Designing a minibinder for an adenylate kinase isoenzyme 6 homolog

The target is a eukaryotic homolog of adenylate kinase isoenzyme 6, possibly a single domain of the protein.

Target sequence: MVRKRPNILVTGTPGTGKTTTSSALAEATQLRHINVGDLVKAKNLHDGWDDELDCYIINEDLVCDELEDTMEEGGNIVDYHGCDFFPERWFDLVVVLQTDNTVLYDRLTRRGYSESKLSNNIECEIFQTLLEEAKESYLQDIVLPLKSDSIQDISTNLSTLTEWIRRWQPST

The binder is a helical miniprotein of 70 residues, and it starts as: MRRYRGMSLEELRREYRERFRELIEFMRKYSEALPHGSPEEQKKRRKEYDEKLEDVKELREEIKKKIRAQ

Predicted complex (target, then binder):
Amino acid sequence: MVRKRPNILVTGTPGTGKTTTSSALAEATQLRHINVGDLVKAKNLHDGWDDELDCYIINEDLVCDELEDTMEEGGNIVDYHGCDFFPERWFDLVVVLQTDNTVLYDRLTRRGYSESKLSNNIECEIFQTLLEEAKESYLQDIVLPLKSDSIQDISTNLSTLTEWIRRWQPST
Amino acid sequence: MRRYRGMSLEELRREYRERFRELIEFMRKYSEALPHGSPEEQKKRRKEYDEKLEDVKELREEIKKKIRAQ
Repeated sequence: MVRKRPNILVTGTPGTGKTTTSSALAEATQLRHINVGDLVKAKNLHDGWDDELDCYIINEDLVCDELEDTMEEGGNIVDYHGCDFFPERWFDLVVVLQTDNTVLYDRLTRRGYSESKLSNNIECEIFQTLLEEAKESYLQDIVLPLKSDSIQDISTNLSTLTEWIRRWQPST
Repeated sequence: MRRYRGMSLEELRREYRERFRELIEFMRKYSEALPHGSPEEQKKRRKEYDEKLEDVKELREEIKKKIRAQ
């Protein structure tokens, strides 16, 4: 069954504003916001806790099983700091949020990230690891990098994405 | 860069880790100093950061070239 509303992945390094952007976009468009981090915790879709990185060890297969029916329905904004294990067919757009390295450093420091976790995430942002993974996992014409340094950037991005959703039509 | 020419892959990786560690330490100092100092001092700090960042990026490119040559 061809979905009637689009599915969008909003990805990026932690601290790039994925959840803020996804929540505001969902409210503006009436699409469903799916915070994968929250879902993993609420439904135990993980293989335990990583004490060094202070995060759950996500079980990718369980996440995909949990979301399959919802993604078939369409009209979803999936919010997660990864991109490469989701079925390619799920998404009509893959948004990769990008944040200036010094801005990101400040945000992650305020979150209380350990030195190891902070260093890993800054390195990922410096070299745009998520964007490269998205380009390897999805057709390039559905991968959309967006600057996310400020509240003004988020507002601009919301306008761009709201218009994209309004114009979107199911494929034949 | 010319200064990294002739280094082995392992030497380049060691140099990368050192420069990256220095960059992260600079970011920490940059973050602590950011609300202070004149506009000129803040601009100077940003320029120093950008130079360190560029050095890290250049090392990564040299490592990638060494890997492709193997």

The site is a helical surface formed by target residues N101, T102, Y105, D106, S119, I122, E123, I126 and F127. All structures and binding outcomes here come from computation, and none has been measured. Each mutant is compared with the template, meaning the best design so far. Changes are always in the binder.

1. Is S31Y/R46H/V56L predicted to hold the target more firmly than the starting design? In helix 1, S31 touches target Y105 and hydrogen-bonds to D106. In helix 2, R46 forms a salt bridge with target D100, and V56 touches F127. Result: No, far less firmly, the model predicts. Y31 loses the hydrogen bond and only grazes Y105, H46 makes no lasting contact, and L56 still meets F127. The lost polar pairings may be responsible, though no change is isolated.

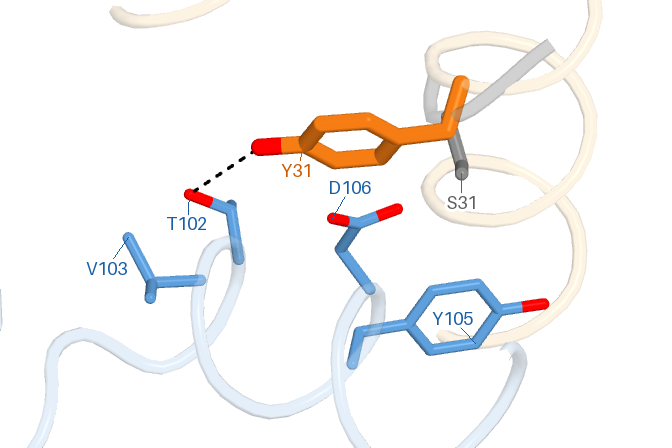
S31Y beside target T102, V103, Y105 and D106, with the old side chain gray, the new one orange and target residues blue. Throughout, dashed lines are the polar contacts of just the one model drawn; the description keeps to bonds found in a majority of the models.

2. Does predicted binding rise after Y30W, where the helix 1 tyrosine rests against target T102? Result: No, predicted binding stays about flat. W30 touches the same threonine, so the larger ring seems to find nothing extra to cover.

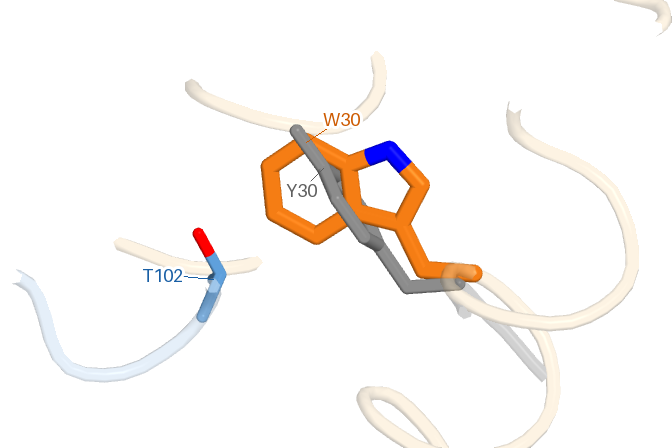
Y30W next to target T102.

3. How does R2N/M27L/R60M look for binding? R2 is in a loop with no stable target contact, M27 in helix 1 touches target N101, Y105 and I122, and R60 in helix 2 lies against F127. Result: Promising: predicted binding improves, and this becomes the template. N2 stays off the target, L27 meets T102 and Y105, and M60 keeps F127. Binder Y49 gains packing with N101, while V56 leaves F127. Leucine's good fit in a helix or an uncharged neighbor for F127 could help, but the credit cannot be divided.

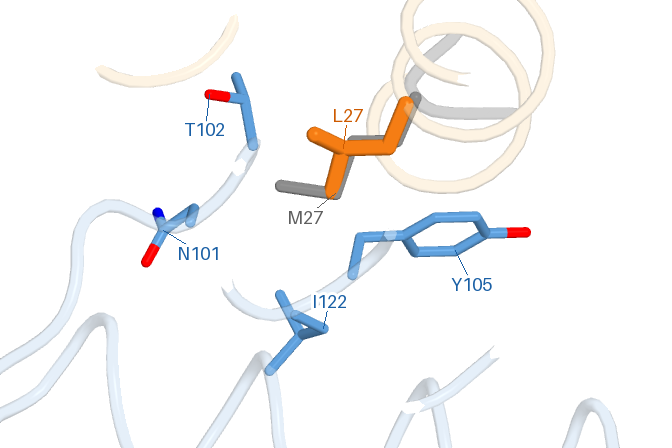
M27L among target N101, T102, Y105 and I122.

4. Is the target expected to be held more firmly with P35K, which replaces a helix 1 proline that makes no lasting target contact? Result: Yes, more firmly in the prediction, and the change is carried forward. K35 forms a salt bridge with target D106. Binder Y16, F20 and L27 gain contact with E123, I126 and N101, respectively, although the R46 bridge to D100 and the Y49–T102 and K57–I126 contacts are lost. The new charge pair probably helps, and removing proline may also steady the helix.

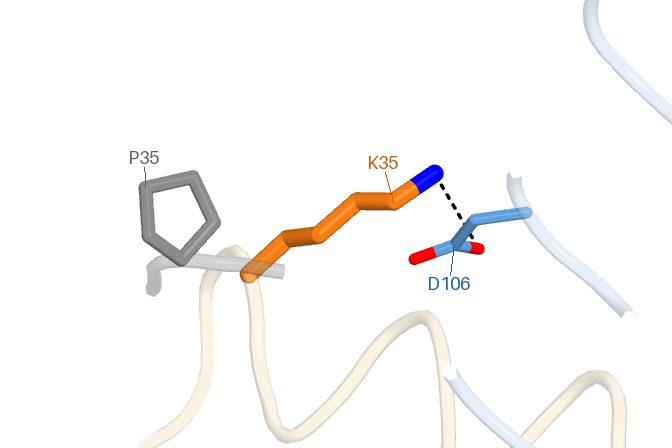
P35K beside target D106.

5. Does computed binding rise after R28I, at a helix 1 arginine that leans on target Y105? Result: No, computed binding falls. I28 still touches Y105, but binder I24 loses S119. The rigid, branched side chain may nudge the helix out of place.

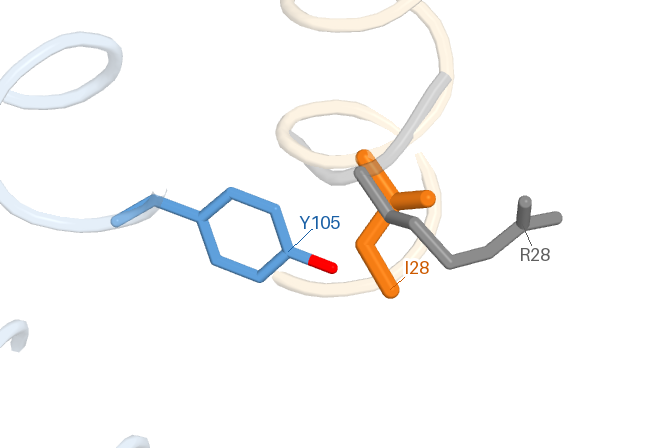
R28I next to target Y105.

6. How does R28G, which removes that same side chain from beside target Y105, look for binding? Result: Unremarkable, with predicted binding about unchanged. G28 hardly reaches Y105. Arginine's contact therefore seems dispensable, and the trouble with isoleucine more likely lies in its shape than in the missing charge.

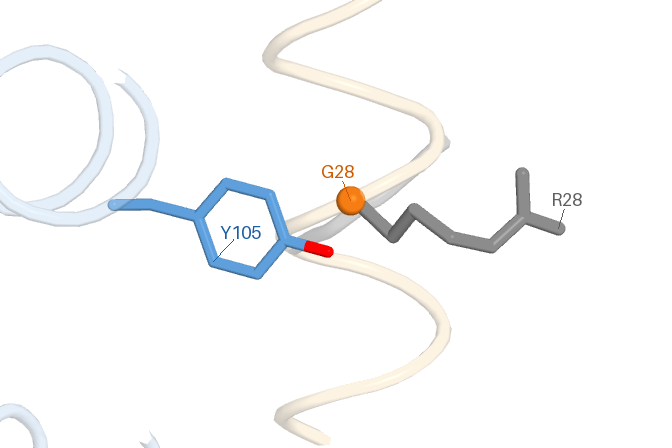
R28G next to target Y105.

7. Does L34I/K57A/M60R give a firmer predicted hold than the template? L34 in helix 1 touches target T102. In helix 2, K57 brushes I126 and F127, and M60 rests on F127. Result: No, the modelled hold is far weaker. I34 and R60 keep their partners, and A57 only skims F127. Binder R46 pairs with D100 and T102, and V56 regains F127, but F20 loses I126, and L27 loses N101 and I122. The new polar contacts apparently cannot repay the lost central packing, though the responsible change is unclear.

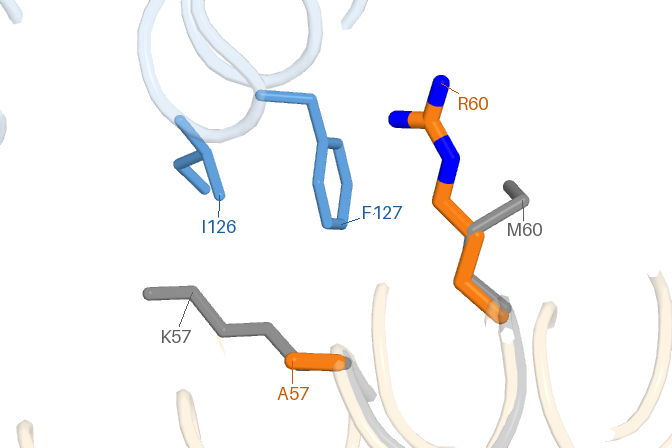
M60R and K57A near target I126 and F127.

8. Does modelled binding rise after Y49F, given that this helix 2 tyrosine both touches and hydrogen-bonds to target N101? Result: No, it is predicted to stay about level. F49 keeps the ring contact without the hydrogen bond, suggesting that the hydroxyl adds little.

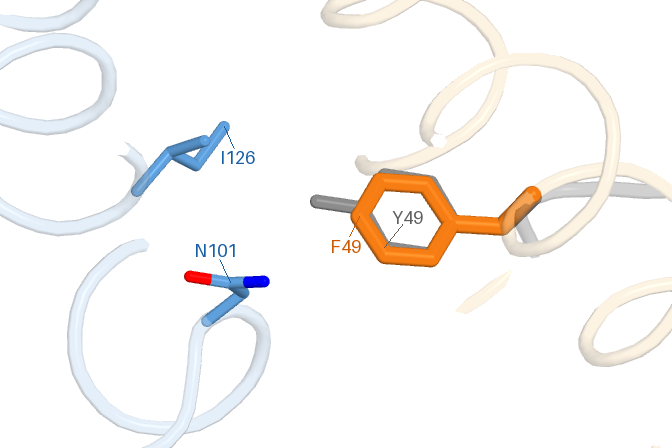
Y49F with target N101 and I126.

9. How does L23K/L27N/R28A, all in helix 1, look for binding? L23 grazes target I126, L27 nestles among N101, T102, Y105 and I122, and R28 touches Y105. Result: Poor; predicted binding deteriorates sharply. The binder adopts a different pose, with K23 hydrogen-bonding to Y105 and forming a salt bridge with E115, N27 hydrogen-bonding to E115, and A28 off the target. Since glycine is tolerated at 28, the likelier cause is putting polar groups in place of the leucines.

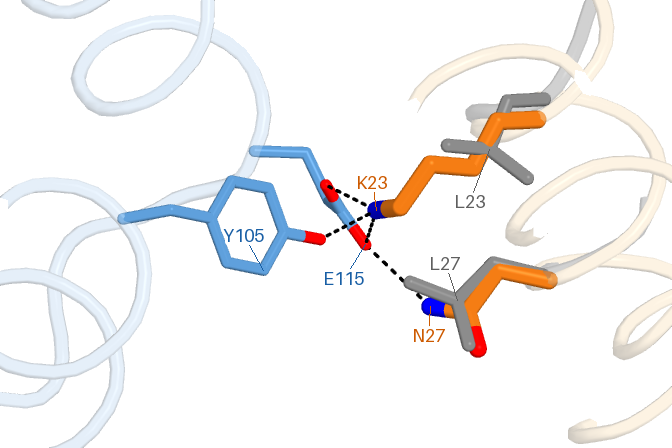
L27N and L23K with target Y105 and E115, the old binder laid onto the new pose.

10. Is L27F/Y30E/M60K predicted to hold the target more firmly? In the template, L27 touches target N101, T102, Y105 and I122, Y30 touches T102, and M60 touches F127. Result: No, far less firmly by prediction. F27 misses I122, E30 has no stable partner, and K60 keeps F127 while adding a salt bridge to E123. Binder Y49 gains T102 and V56 gains F127, but F20 loses I126, R28 and S31 lose Y105, and K35 approaches the like-charged target R110. Helix 1 seems to be displaced, and any of the changes could contribute.

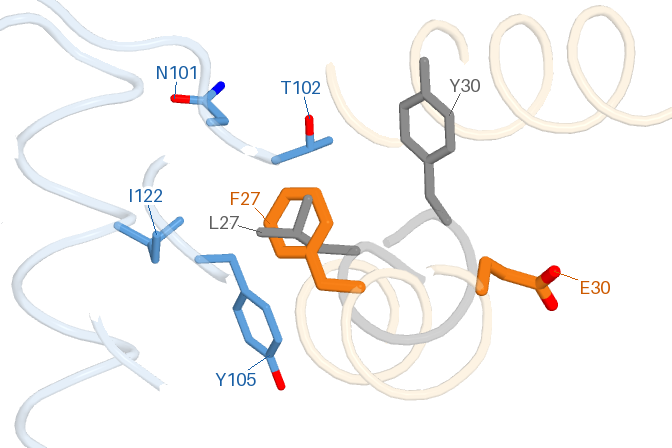
L27F and Y30E with target N101, T102, Y105 and I122.

11. Does computed binding rise after L27F alone, in the space lined by target N101, T102, Y105 and I122? Result: No, predicted binding falls steeply. The model cannot place this mutant reliably, so its contacts are unknown. A rigid ring is probably too bulky where leucine and methionine fit, which could be enough to explain the previous mutant too.

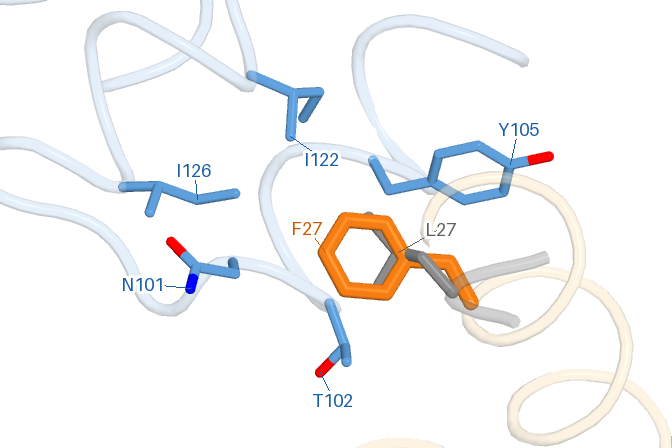
L27F with target N101, T102, Y105, I122 and I126.

12. How does M60Y look for binding, where methionine lies against target F127? Result: Unremarkable, with computed binding much the same. Y60 also rests on F127, and an aromatic ring seems to cover it about as well as a flexible nonpolar chain.

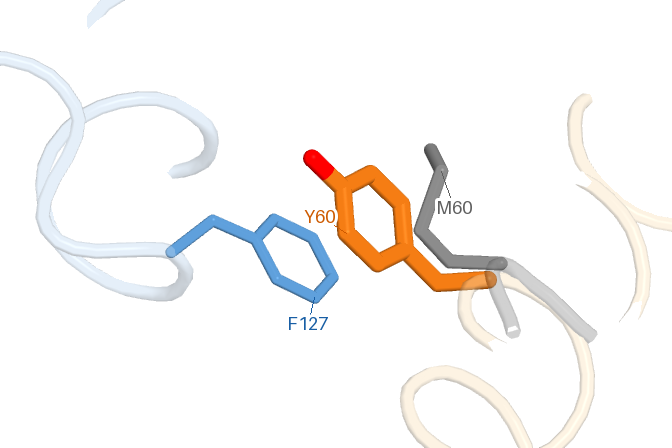
M60Y beside target F127.

13. Does Y16T tighten the modelled hold? This helix 1 tyrosine hydrogen-bonds to target E123 and lies against both E123 and F127. Result: No, the predicted hold is much looser. T16 makes no lasting contact, and binder I24 loses S119, although F20 and V56 now reach F127. Threonine has a hydroxyl but is presumably too short to deliver it or to replace the ring.

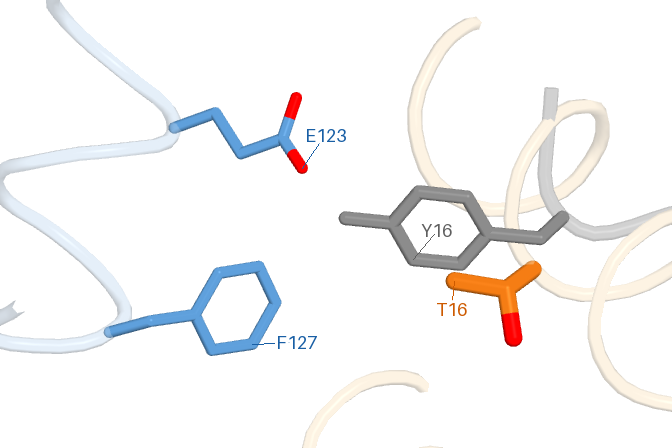
Y16T with target E123 and F127.

14. Does predicted binding rise after I24S, where the helix 1 isoleucine sits against target S119 and I122? Result: No, modelled binding drops a long way. S24 scarcely reaches S119 and loses I122. A small polar side chain likely leaves this hydrophobic spot unfilled.

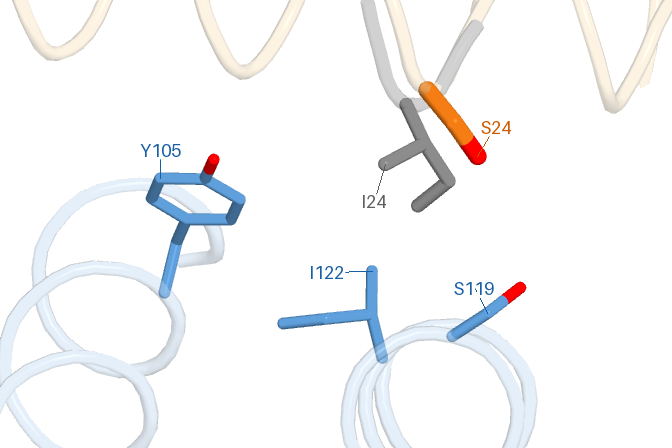
I24S with target Y105, S119 and I122.

15. How does Y16R look for binding, replacing the tyrosine that hydrogen-bonds to target E123 and covers F127? Result: Poor; binding is predicted to deteriorate greatly. R16 forms a salt bridge with E123 but loses the ring's packing. Binder F20 gains F127, and I24 loses S119. Together with threonine, this suggests that a polar partner for E123 cannot substitute for the aromatic ring.

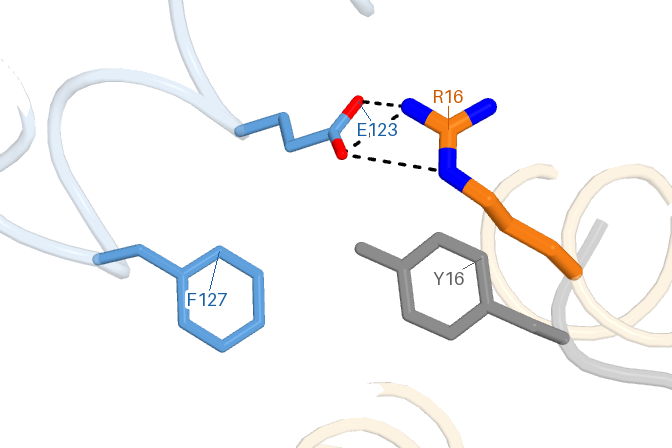
Y16R with target E123 and F127.

16. Is I24L, at the isoleucine touching target S119 and I122, predicted to bind more firmly than the template? Result: No, about as firmly in the model. L24 keeps both contacts, and binder F20 also reaches I122. Set beside serine, this suggests that nonpolar bulk matters here more than the exact branching.

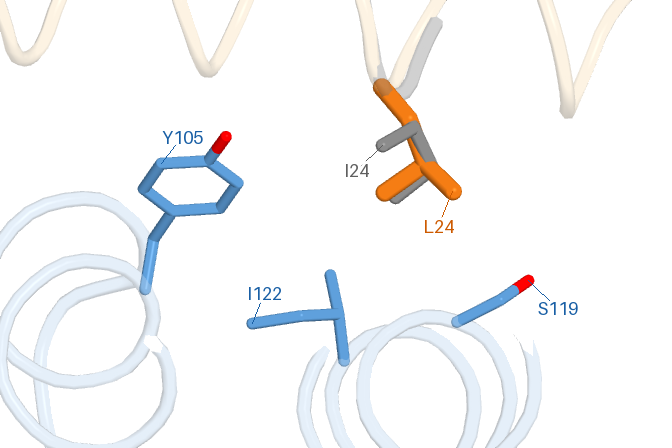
I24L with target Y105, S119 and I122.

17. Does computed binding rise after Y49F/L53V/M60L, all in helix 2? Y49 touches and hydrogen-bonds to target N101, L53 rests on I126, and M60 rests on F127. Result: No, predicted binding falls heavily. F49 and L60 still touch their partners, but V53 only brushes I126. Binder L23 gains I126 and K57 gains F127, while Y16 loses F127 and I24 loses S119. Y49F alone is neutral, so the shorter valine is a plausible cause, though M60L or the combination may matter.

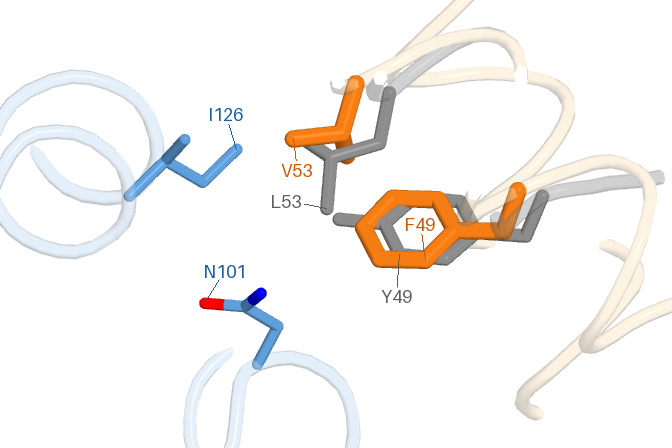
Y49F and L53V with target N101 and I126.

18. How does Y30L look for binding, at the tyrosine beside target T102? Result: Unremarkable, with expected binding about unchanged. L30 keeps the contact, as tryptophan does, so T102 appears to accept various large hydrophobic neighbors.

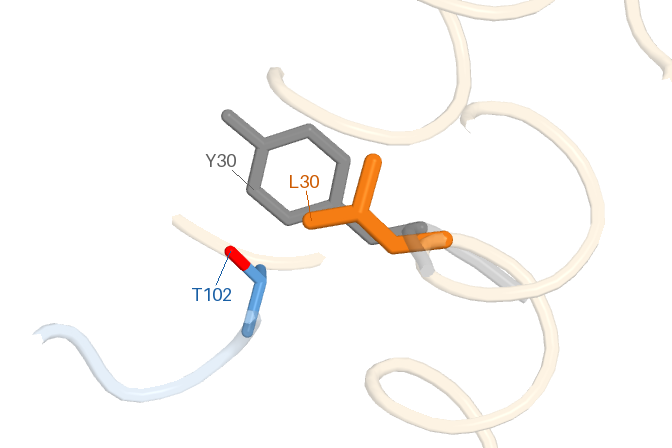
Y30L next to target T102.

The best design overall is mutant 4, which carries R2N/M27L/P35K/R60M. It is predicted to bind far better than the starting design, and its interface is modelled with confidence.

Final sequence: MNRYRGMSLEELRREYRERFRELIEFLRKYSEALKHGSPEEQKKRRKEYDEKLEDVKELMEEIKKKIRAQ

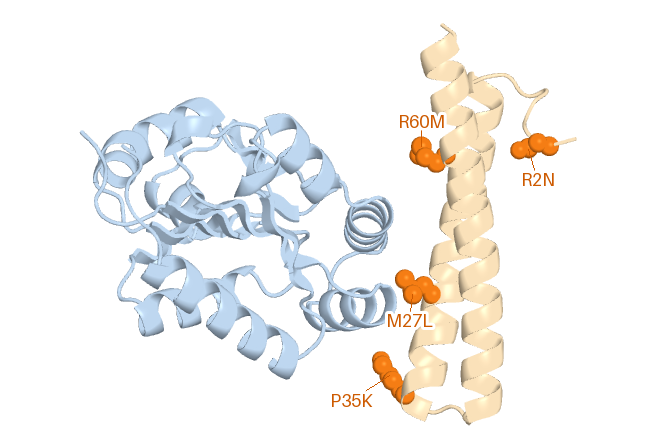
The final complex, with the target pale blue, the binder pale orange and side chains that differ from the start as orange spheres.

What does this target want from a binder? The predictions favor a closely fitted, largely hydrophobic face on helix 1. Its clearest needs are tyrosine at binder position 16 against target E123 and F127, isoleucine or leucine at 24 against S119 and I122, and leucine at 27 among N101, T102, Y105 and I122. Lysine at 35, opposite D106, is favored over proline. Binder F20, S31, L34 and L53 complete the interface, though none is tested alone.

Other positions are more forgiving in the model: 30 accepts tyrosine, tryptophan or leucine, 49 accepts tyrosine or phenylalanine, 60 accepts methionine or tyrosine, and 28 accepts arginine or glycine. The predictions argue against threonine or arginine at 16, serine at 24, phenylalanine at 27 and isoleucine at 28. They also warn against trading central packing for charge pairs, since the favored salt bridge comes from a position that has no target contact to give up.